Engineer: The target is a thioesterase II family protein from Streptomyces: MTRYLRRGGPRHDGRLRMFCFPYAGGGASAYAGWQRWLGTGIEVLPVQLPGREGRMTEPRFTDLPALVADLDRELGEELDHPHVLFGHSMGALIAFALAQHRRARGERLPLALLLGAHHGRGHV

The starting nanobody, numbered sequentially along its chain, is: QVQLVESGGGLVQAGGSLRLSCAASGYTGSILAMGWFRQAPGKEREGVAAMFLSTGFPLYADSVKGRFTISRDKGKNTVYLQMDSLKPEDTATYYCAARAESGGDPFKPQWGQGTQVTVSS

Co-folded model of the target and the binder:
């Protein structure tokens, strides 16, 4: 089990997977209650980053390409399943960069990028 | 604080259609997503449909896929739920819900007052 996902990870039940990346001031816990809110047609998978919450003792990544490469390495198997990527602010940058990284490598792409509150600021 | 106002509920025969709307106001930041929950008497509240407003990407509960459609008025914070091929088991109070920025929380849940949908057999 990768440390990027909480225990119980993907249920391998054929559902669409939604990977949710934390914003700068938050962690995976920001998505508490989202599974109930979004229903049973999608599996909500909050992502746990180094240096936050349960991974607080691990150093944070300071280099986005390095983080993205590590995410692709550790989550690649789970991303080879129909999925969407969600992110807000910093999380949107991570989601976008991960999709680009996978595109460059010919790997399975998300069906959609769900990027919160980004219009008018010019960064996606 | 975000205010969510639902409308469009009512009484309809099985096989009929209704269209619910939900307008958001009073927000101070962006609204990430809007959607619909329902609660029938004696049951827990369940998610029905949701839409992420940045892309218009929709999600549906399995029980309503193919019968219900969530849509939005682009440029307005208003979402709609078109409910077709209604069944008696769709009878419930339908609540609009949103995840919106409030008080430093970018995903604070907000709820409407609910609108009754009754489907007679």
């Amino acid at each position: 089990m990768t440390r990027y996902l909480r225990r119980g990870g993907p249920r391998h039940d054929g559902r669409l997977r939604m990977f949710c990346f934390p914003y700068a001031g938050g962690g995976a816990s920001a998505y508490a209650g989202w599974q109930r809110w979004l229903g049973t047609g999608i599996e909500v998978l909050p992502v746990q980053l180094p240096g936050r919450e349960g991974r607080m003792t691990e150093p944070r990544f300071t280099d986005l390409p390095a983080l993205v490469a590590d995410l692709d390495r550790e989550l690649g198997e789970e991303l080879d399943h129909p999925h969407v990527l969600f992110g807000h602010s910093m999380g949107a940058l991570i989601a976008f960069a991960l999709a680009q990284h996978r595109r460059a490598r010919g790997e399975r792409l998300p069906l959609a990028l769900l990027l919160g509150a980004h219009h008018g600021r010019g960064h996606v | 604080q975000v205010q969510l106002v639902e409308s469009g509920g009512g009484l309809v025969q099985a096989g009929g259609s209704l269209r619910l709307s939900c307008a958001a106001s009073g927000y101070t930041g962006s609204i990430l997503a809007m959607g619909w929950f329902r609660q029938a008497p004696g049951k827990e509240r369940e998610g029905v449909a949701a839409m992420f407003l940045s892309t218009g990407f929709p999600l549906y509960a399995d029980s309503v896929k193919g019968r219900f459609t969530i849509s939005r008025d682009k440029g307005k914070n208003t979402v709609y739920l078109q409910m077709d091929s209604l069944k008696p088991e769709d009878t419930a109070t339908y609540y609009c819900a949103a995840r919106a920025e409030s008080g430093g929380d970018p995903f604070k849940p907000q709820w409407g007052q609910g609108t009754q949908v009754t489907v007679s057999s």

Analyst: All structures and binding effects here are computed predictions, not measurements.

Engineer: What do L32H, F52Y and A97G do together?

Analyst: They are predicted to impair binding. In the parent, binder Leu32 in CDR1 and Phe52 in CDR2 both meet target Trp34 and Phe86, while Ala97 in CDR3 touches target Trp37. The variant cannot be placed reliably, so a cost for burying polar groups is only an inference.

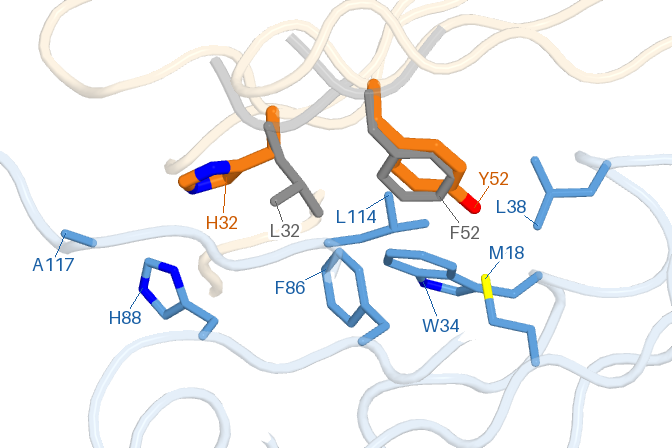
F52Y and L32H, with old side chains gray, new ones orange, and target residues including Trp34 and Phe86 blue. Here and below, any dashes link polar atoms that lie close in one sampled model; some don't hold up in repeat predictions, and the text doesn't count them.

Engineer: What about S54D, T55A and P106G?

Analyst: Predicted binding is essentially unchanged, and the parent stays. Binder Asp54 loses serine's hydrogen bond to the target Leu115 backbone, Ala55 only grazes target Leu114, and Gly106 gives up target Tyr23 and His88. The contacts do not explain why these losses are tolerated.

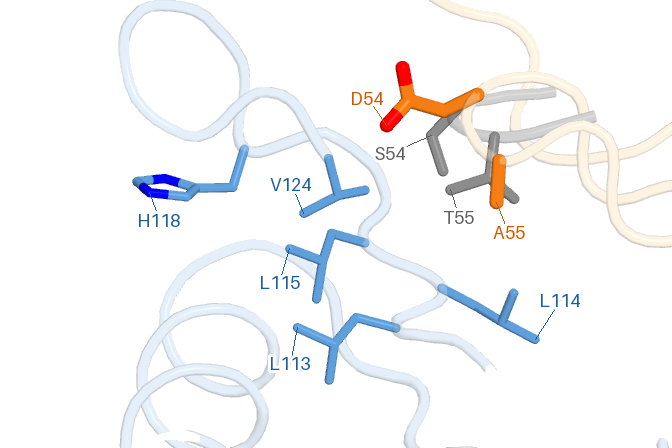
S54D and T55A near target Leu113, Leu114 and Leu115.

Engineer: And S30T, A33S and L59F?

Analyst: This variant is predicted to impair binding greatly. Binder Ser30 is peripheral, but Ala33 rests against target Trp37 and Leu59 against target Leu38 and Ile42. Serine's polarity or phenylalanine's bulk may suit those hydrophobic sites poorly, though no dependable pose emerges.

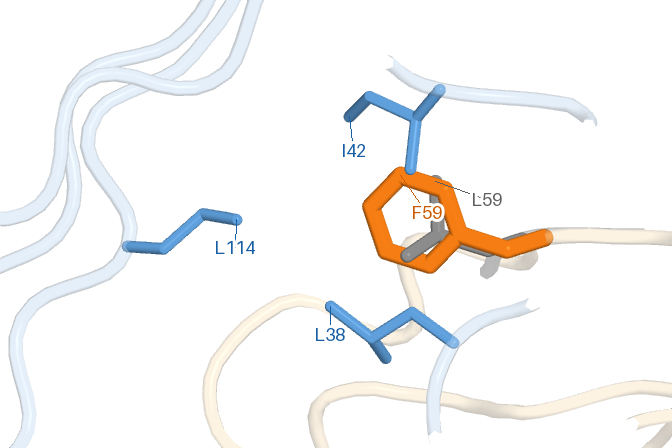
L59F with target Leu38, Ile42 and Leu114.

Engineer: How does F107Y fare alone?

Analyst: It is predicted to impair binding. Binder Phe107 in CDR3 nestles among target Tyr23, Ala30, Tyr31, Trp34, Phe86 and His88. The variant's placement is uncertain, but this largely aromatic pocket may lack room or a partner for the added hydroxyl.

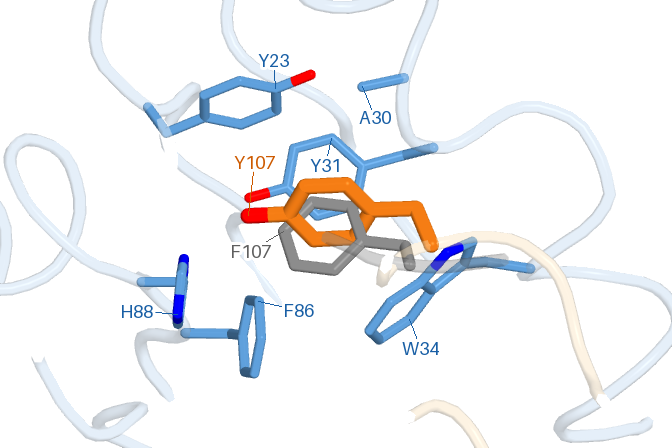
F107Y among target Tyr23, Tyr31, Trp34 and Phe86.

Engineer: What does A33I do?

Analyst: It is predicted to improve binding greatly, and this variant becomes the parent. Binder Ala33 reaches only target Trp37, whereas isoleucine also reaches Trp34. The larger, branched side chain probably fills space beside both rings, outweighing binder Phe52's lost contacts with target Trp34 and Leu38.

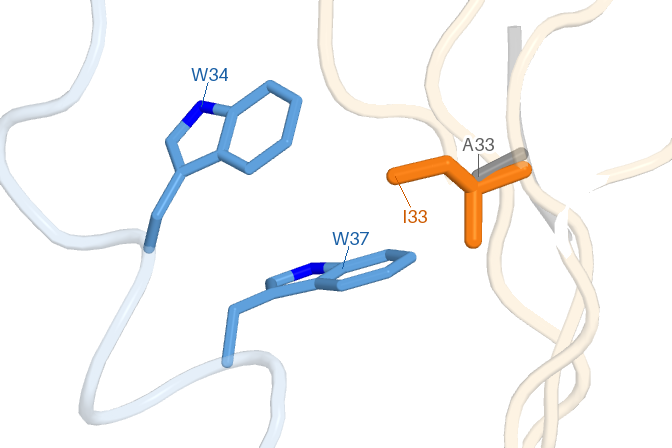
A33I beside target Trp34 and Trp37.

Engineer: What about I33P, F57L and E101M?

Analyst: Together they are predicted to impair binding severely. Binder Pro33 still touches both tryptophans, and Met101 gains target His88 and His118. However, binder Leu57 loses phenylalanine's hold on target Leu16, Val84, Ala112 and Leu114. Uncovering that hydrophobic patch may be costly, and proline could strain CDR1.

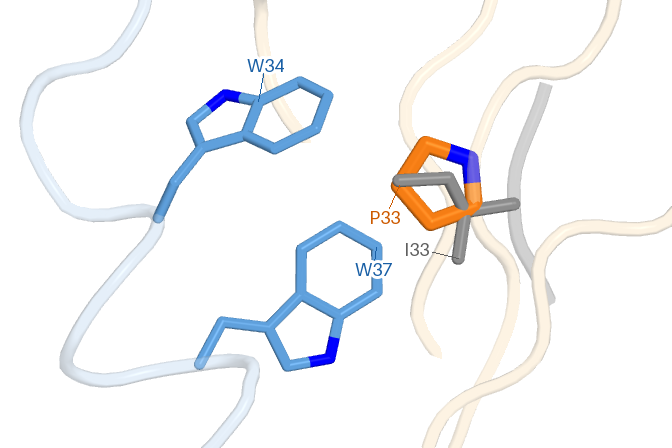
I33P beside target Trp34 and Trp37.

Engineer: And I33E, L59R and F107I?

Analyst: A large impairment of binding is predicted, with no trustworthy pose. Charges replace binder Ile33 and Leu59, which cover hydrophobic target side chains, and position 107 loses its pocket-filling ring. Any of these could contribute.

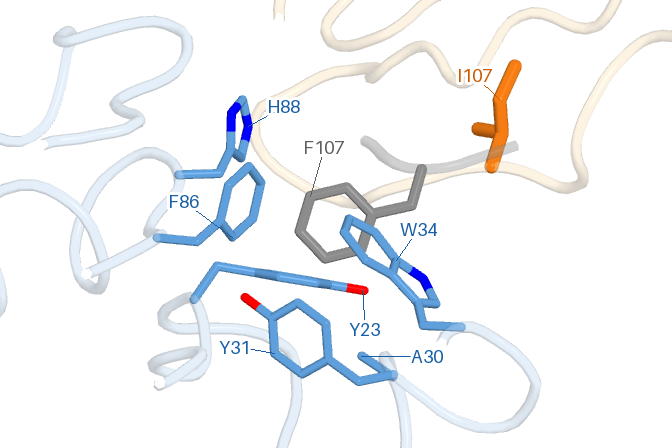
F107I, overlaid on the parent's pose, among target Tyr23, Trp34 and Phe86.

Engineer: How do T55Y, L59S and P106L compare?

Analyst: They are predicted to impair binding. Binder Tyr55 and Ser59 gain hydrogen bonds to the target backbone at Leu115 and Leu38, respectively. But the pose shifts, position 59 loses target Ile42, and position 106 loses target Tyr23. The new bonds apparently do not repay the disturbed packing.

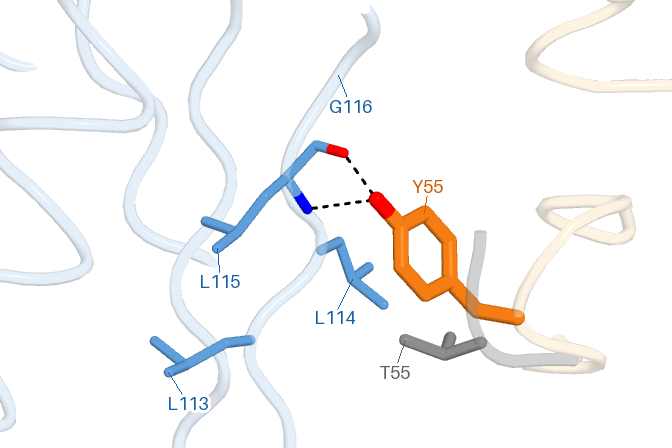
T55Y near target Leu114 and Leu115.

Engineer: What happens with R99I?

Analyst: Binding is predicted to be impaired. Binder Ile99 lies against target Trp34 and Trp37 just as arginine does, so the contacts offer no explanation. Arginine's positive charge might interact favorably with those rings in this parent.

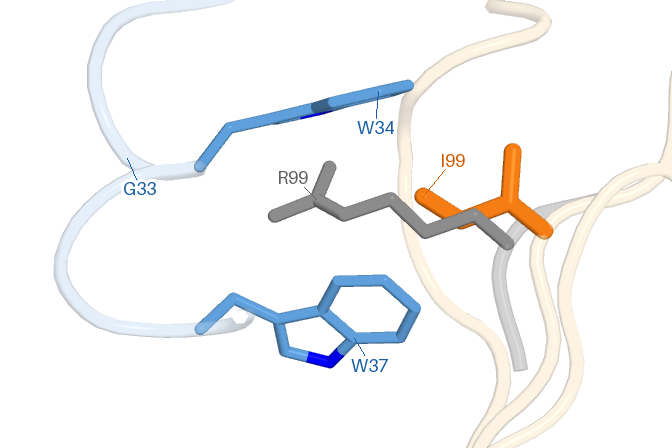
R99I near target Gly33, Trp34 and Trp37.

Engineer: And E101F?

Analyst: The substitution is predicted to impair binding. Binder Glu101 has no stable target partner, while phenylalanine reaches target His88. Meanwhile, binder Pro106 loses that histidine and Phe107 loses target Tyr31, suggesting that the new ring competes with its CDR3 neighbors.

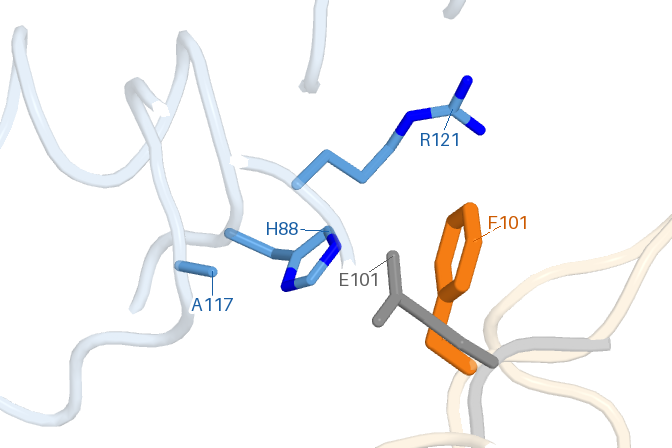
E101F near target His88, Ala117 and Arg121.

Engineer: What about I33A, A100V and P106G?

Analyst: These are predicted to impair binding sharply. Binder Ala33 no longer reaches target Trp34, Val100 stays uninvolved, and Gly106 only brushes target Tyr23. Undoing the favorable isoleucine probably matters, although its share is not isolated here.

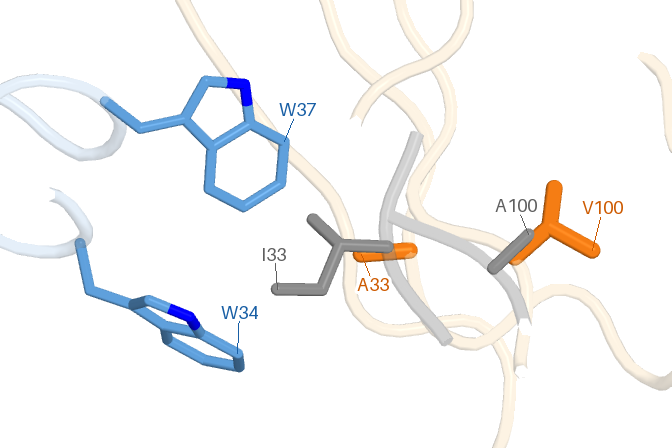
I33A and A100V with target Trp34 and Trp37.

Engineer: And R99P, E101D and F107W?

Analyst: Predicted binding is greatly impaired, and the variant's orientation is unresolved. Proline at binder position 99 may distort CDR3 beside the target tryptophans, while tryptophan may be too large for the pocket that holds binder Phe107.

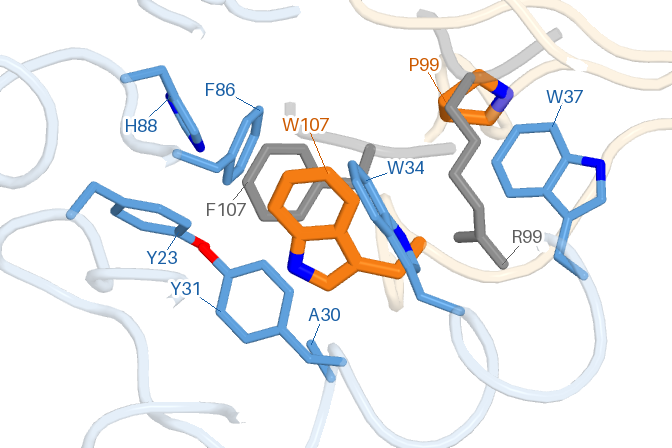
F107W and R99P with target Tyr23, Trp34, Trp37 and Phe86.

Engineer: What do R99I, E101F and P106G do together?

Analyst: They are predicted to improve binding, and all carry forward into the new parent. Binder Ile99 keeps target Trp34 and Trp37, while Phe101 takes over target Tyr23 and His88 from position 106. R99I and E101F are each unfavorable alone, so context matters. Plausibly, replacing proline with glycine gives the new ring room or lets the loop adjust.

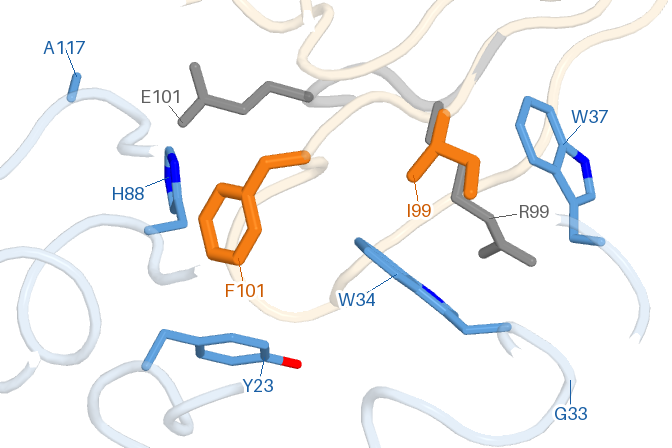
R99I and E101F with target Tyr23, Trp34, Trp37 and His88.

Engineer: How does G106D fare?

Analyst: It is predicted to impair binding greatly. Either residue merely skims target Tyr23, but binder Phe107 loses target Phe86 and binder Phe52 loses target Leu38, even as binder Pro109 gains target Trp37. Aspartate's charge or backbone preferences may unsettle the loop.

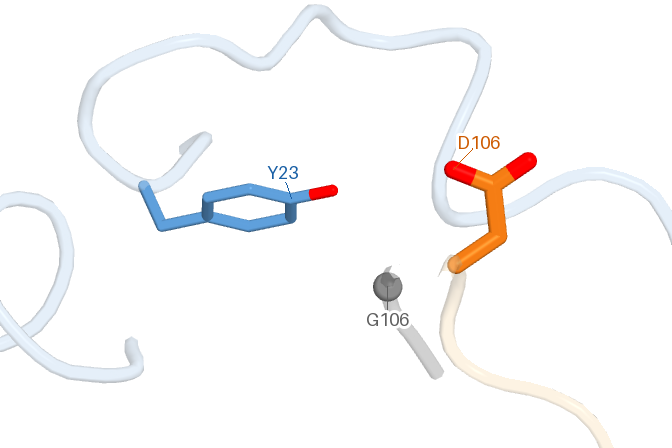
G106D beside target Tyr23.

Engineer: What about T55S, I99L and G104D?

Analyst: The prediction is impaired binding. Binder Ser55, lacking threonine's methyl group, loosens contact with target Leu114. Binder Leu99 retains both tryptophans, and Asp104, like glycine, has no lasting target contact. Poorer packing is plausible, but no single substitution can be blamed.

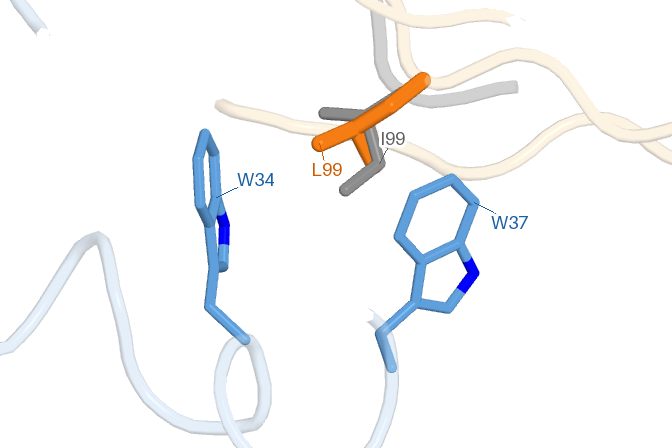
I99L beside target Trp34 and Trp37.

Engineer: And L59R, F101L and F107W?

Analyst: This combination is predicted to impair binding severely, leaving no reliable pose. Binder Leu59's contact with target Ile42 is hydrophobic, so arginine seems ill suited there. Removing binder Phe101's ring and enlarging Phe107's could also spoil the fit around target Tyr23 and His88.

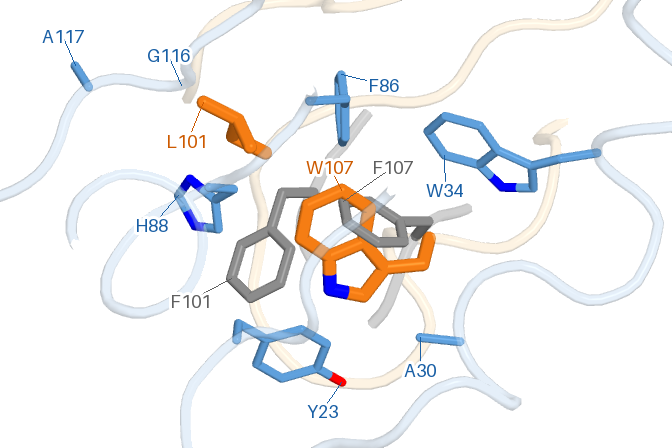
F107W and F101L with target Tyr23, Trp34, Phe86 and His88.

Engineer: What do A97S, A98S and P109E do?

Analyst: They are predicted to improve binding and are kept. Binder Ser97 adds a hydrogen bond to target Trp37, and Glu109 lies against that ring where proline only grazes it. Binder Ala50 joins them, while Ser98 remains marginal. Fuller enclosure of the tryptophan may explain the gain, which belongs to the substitutions jointly.

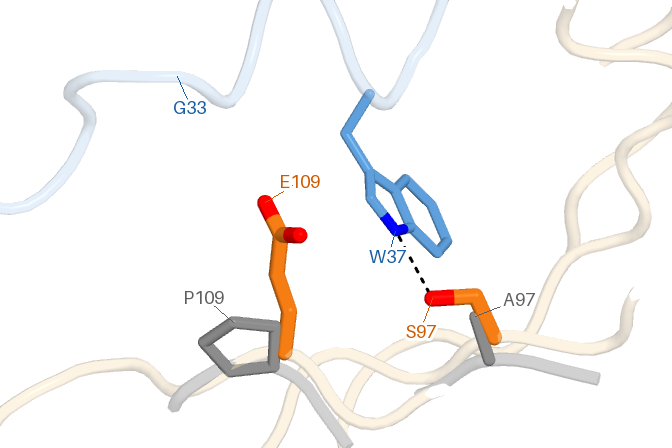
A97S and P109E near target Gly33 and Trp37.

Engineer: Which design is best overall?

Analyst: The one carrying A33I, A97S, A98S, R99I, E101F, P106G and P109E, predicted to bind far better than the start: QVQLVESGGGLVQAGGSLRLSCAASGYTGSILIMGWFRQAPGKEREGVAAMFLSTGFPLYADSVKGRFTISRDKGKNTVYLQMDSLKPEDTATYYCSSIAFSGGDGFKEQWGQGTQVTVSS

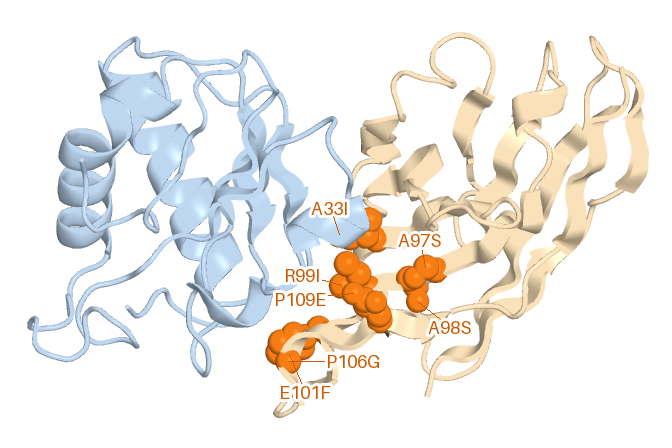
The final complex, with the target pale blue, the binder pale orange, and side chains differing from the start as orange spheres.

Engineer: What does this target want from a binder?

Analyst: The predictions favor closely fitted, mostly hydrophobic coverage. Around target Trp34 and Trp37, binder Ile33 has the clearest support. Ser97 and Glu109 add contact with Trp37 as part of a favorable combination. The pocket lined by target Tyr23, Tyr31 and His88 prefers phenylalanine at binder position 107. Binder Ile99 and Phe101 are favored together with Gly106, but not singly. In CDR2, Phe52, Thr55, Phe57 and Leu59 cover the target's hydrophobic strands and nearby Ile42, though none is varied alone.

The predictions argue against tyrosine at binder position 107 and aspartate at 106. Less certainly, since they come only in combinations, they also disfavor resizing residue 107, shrinking 57, placing polar or charged side chains at 33 or 59, and putting proline at 33 or 99.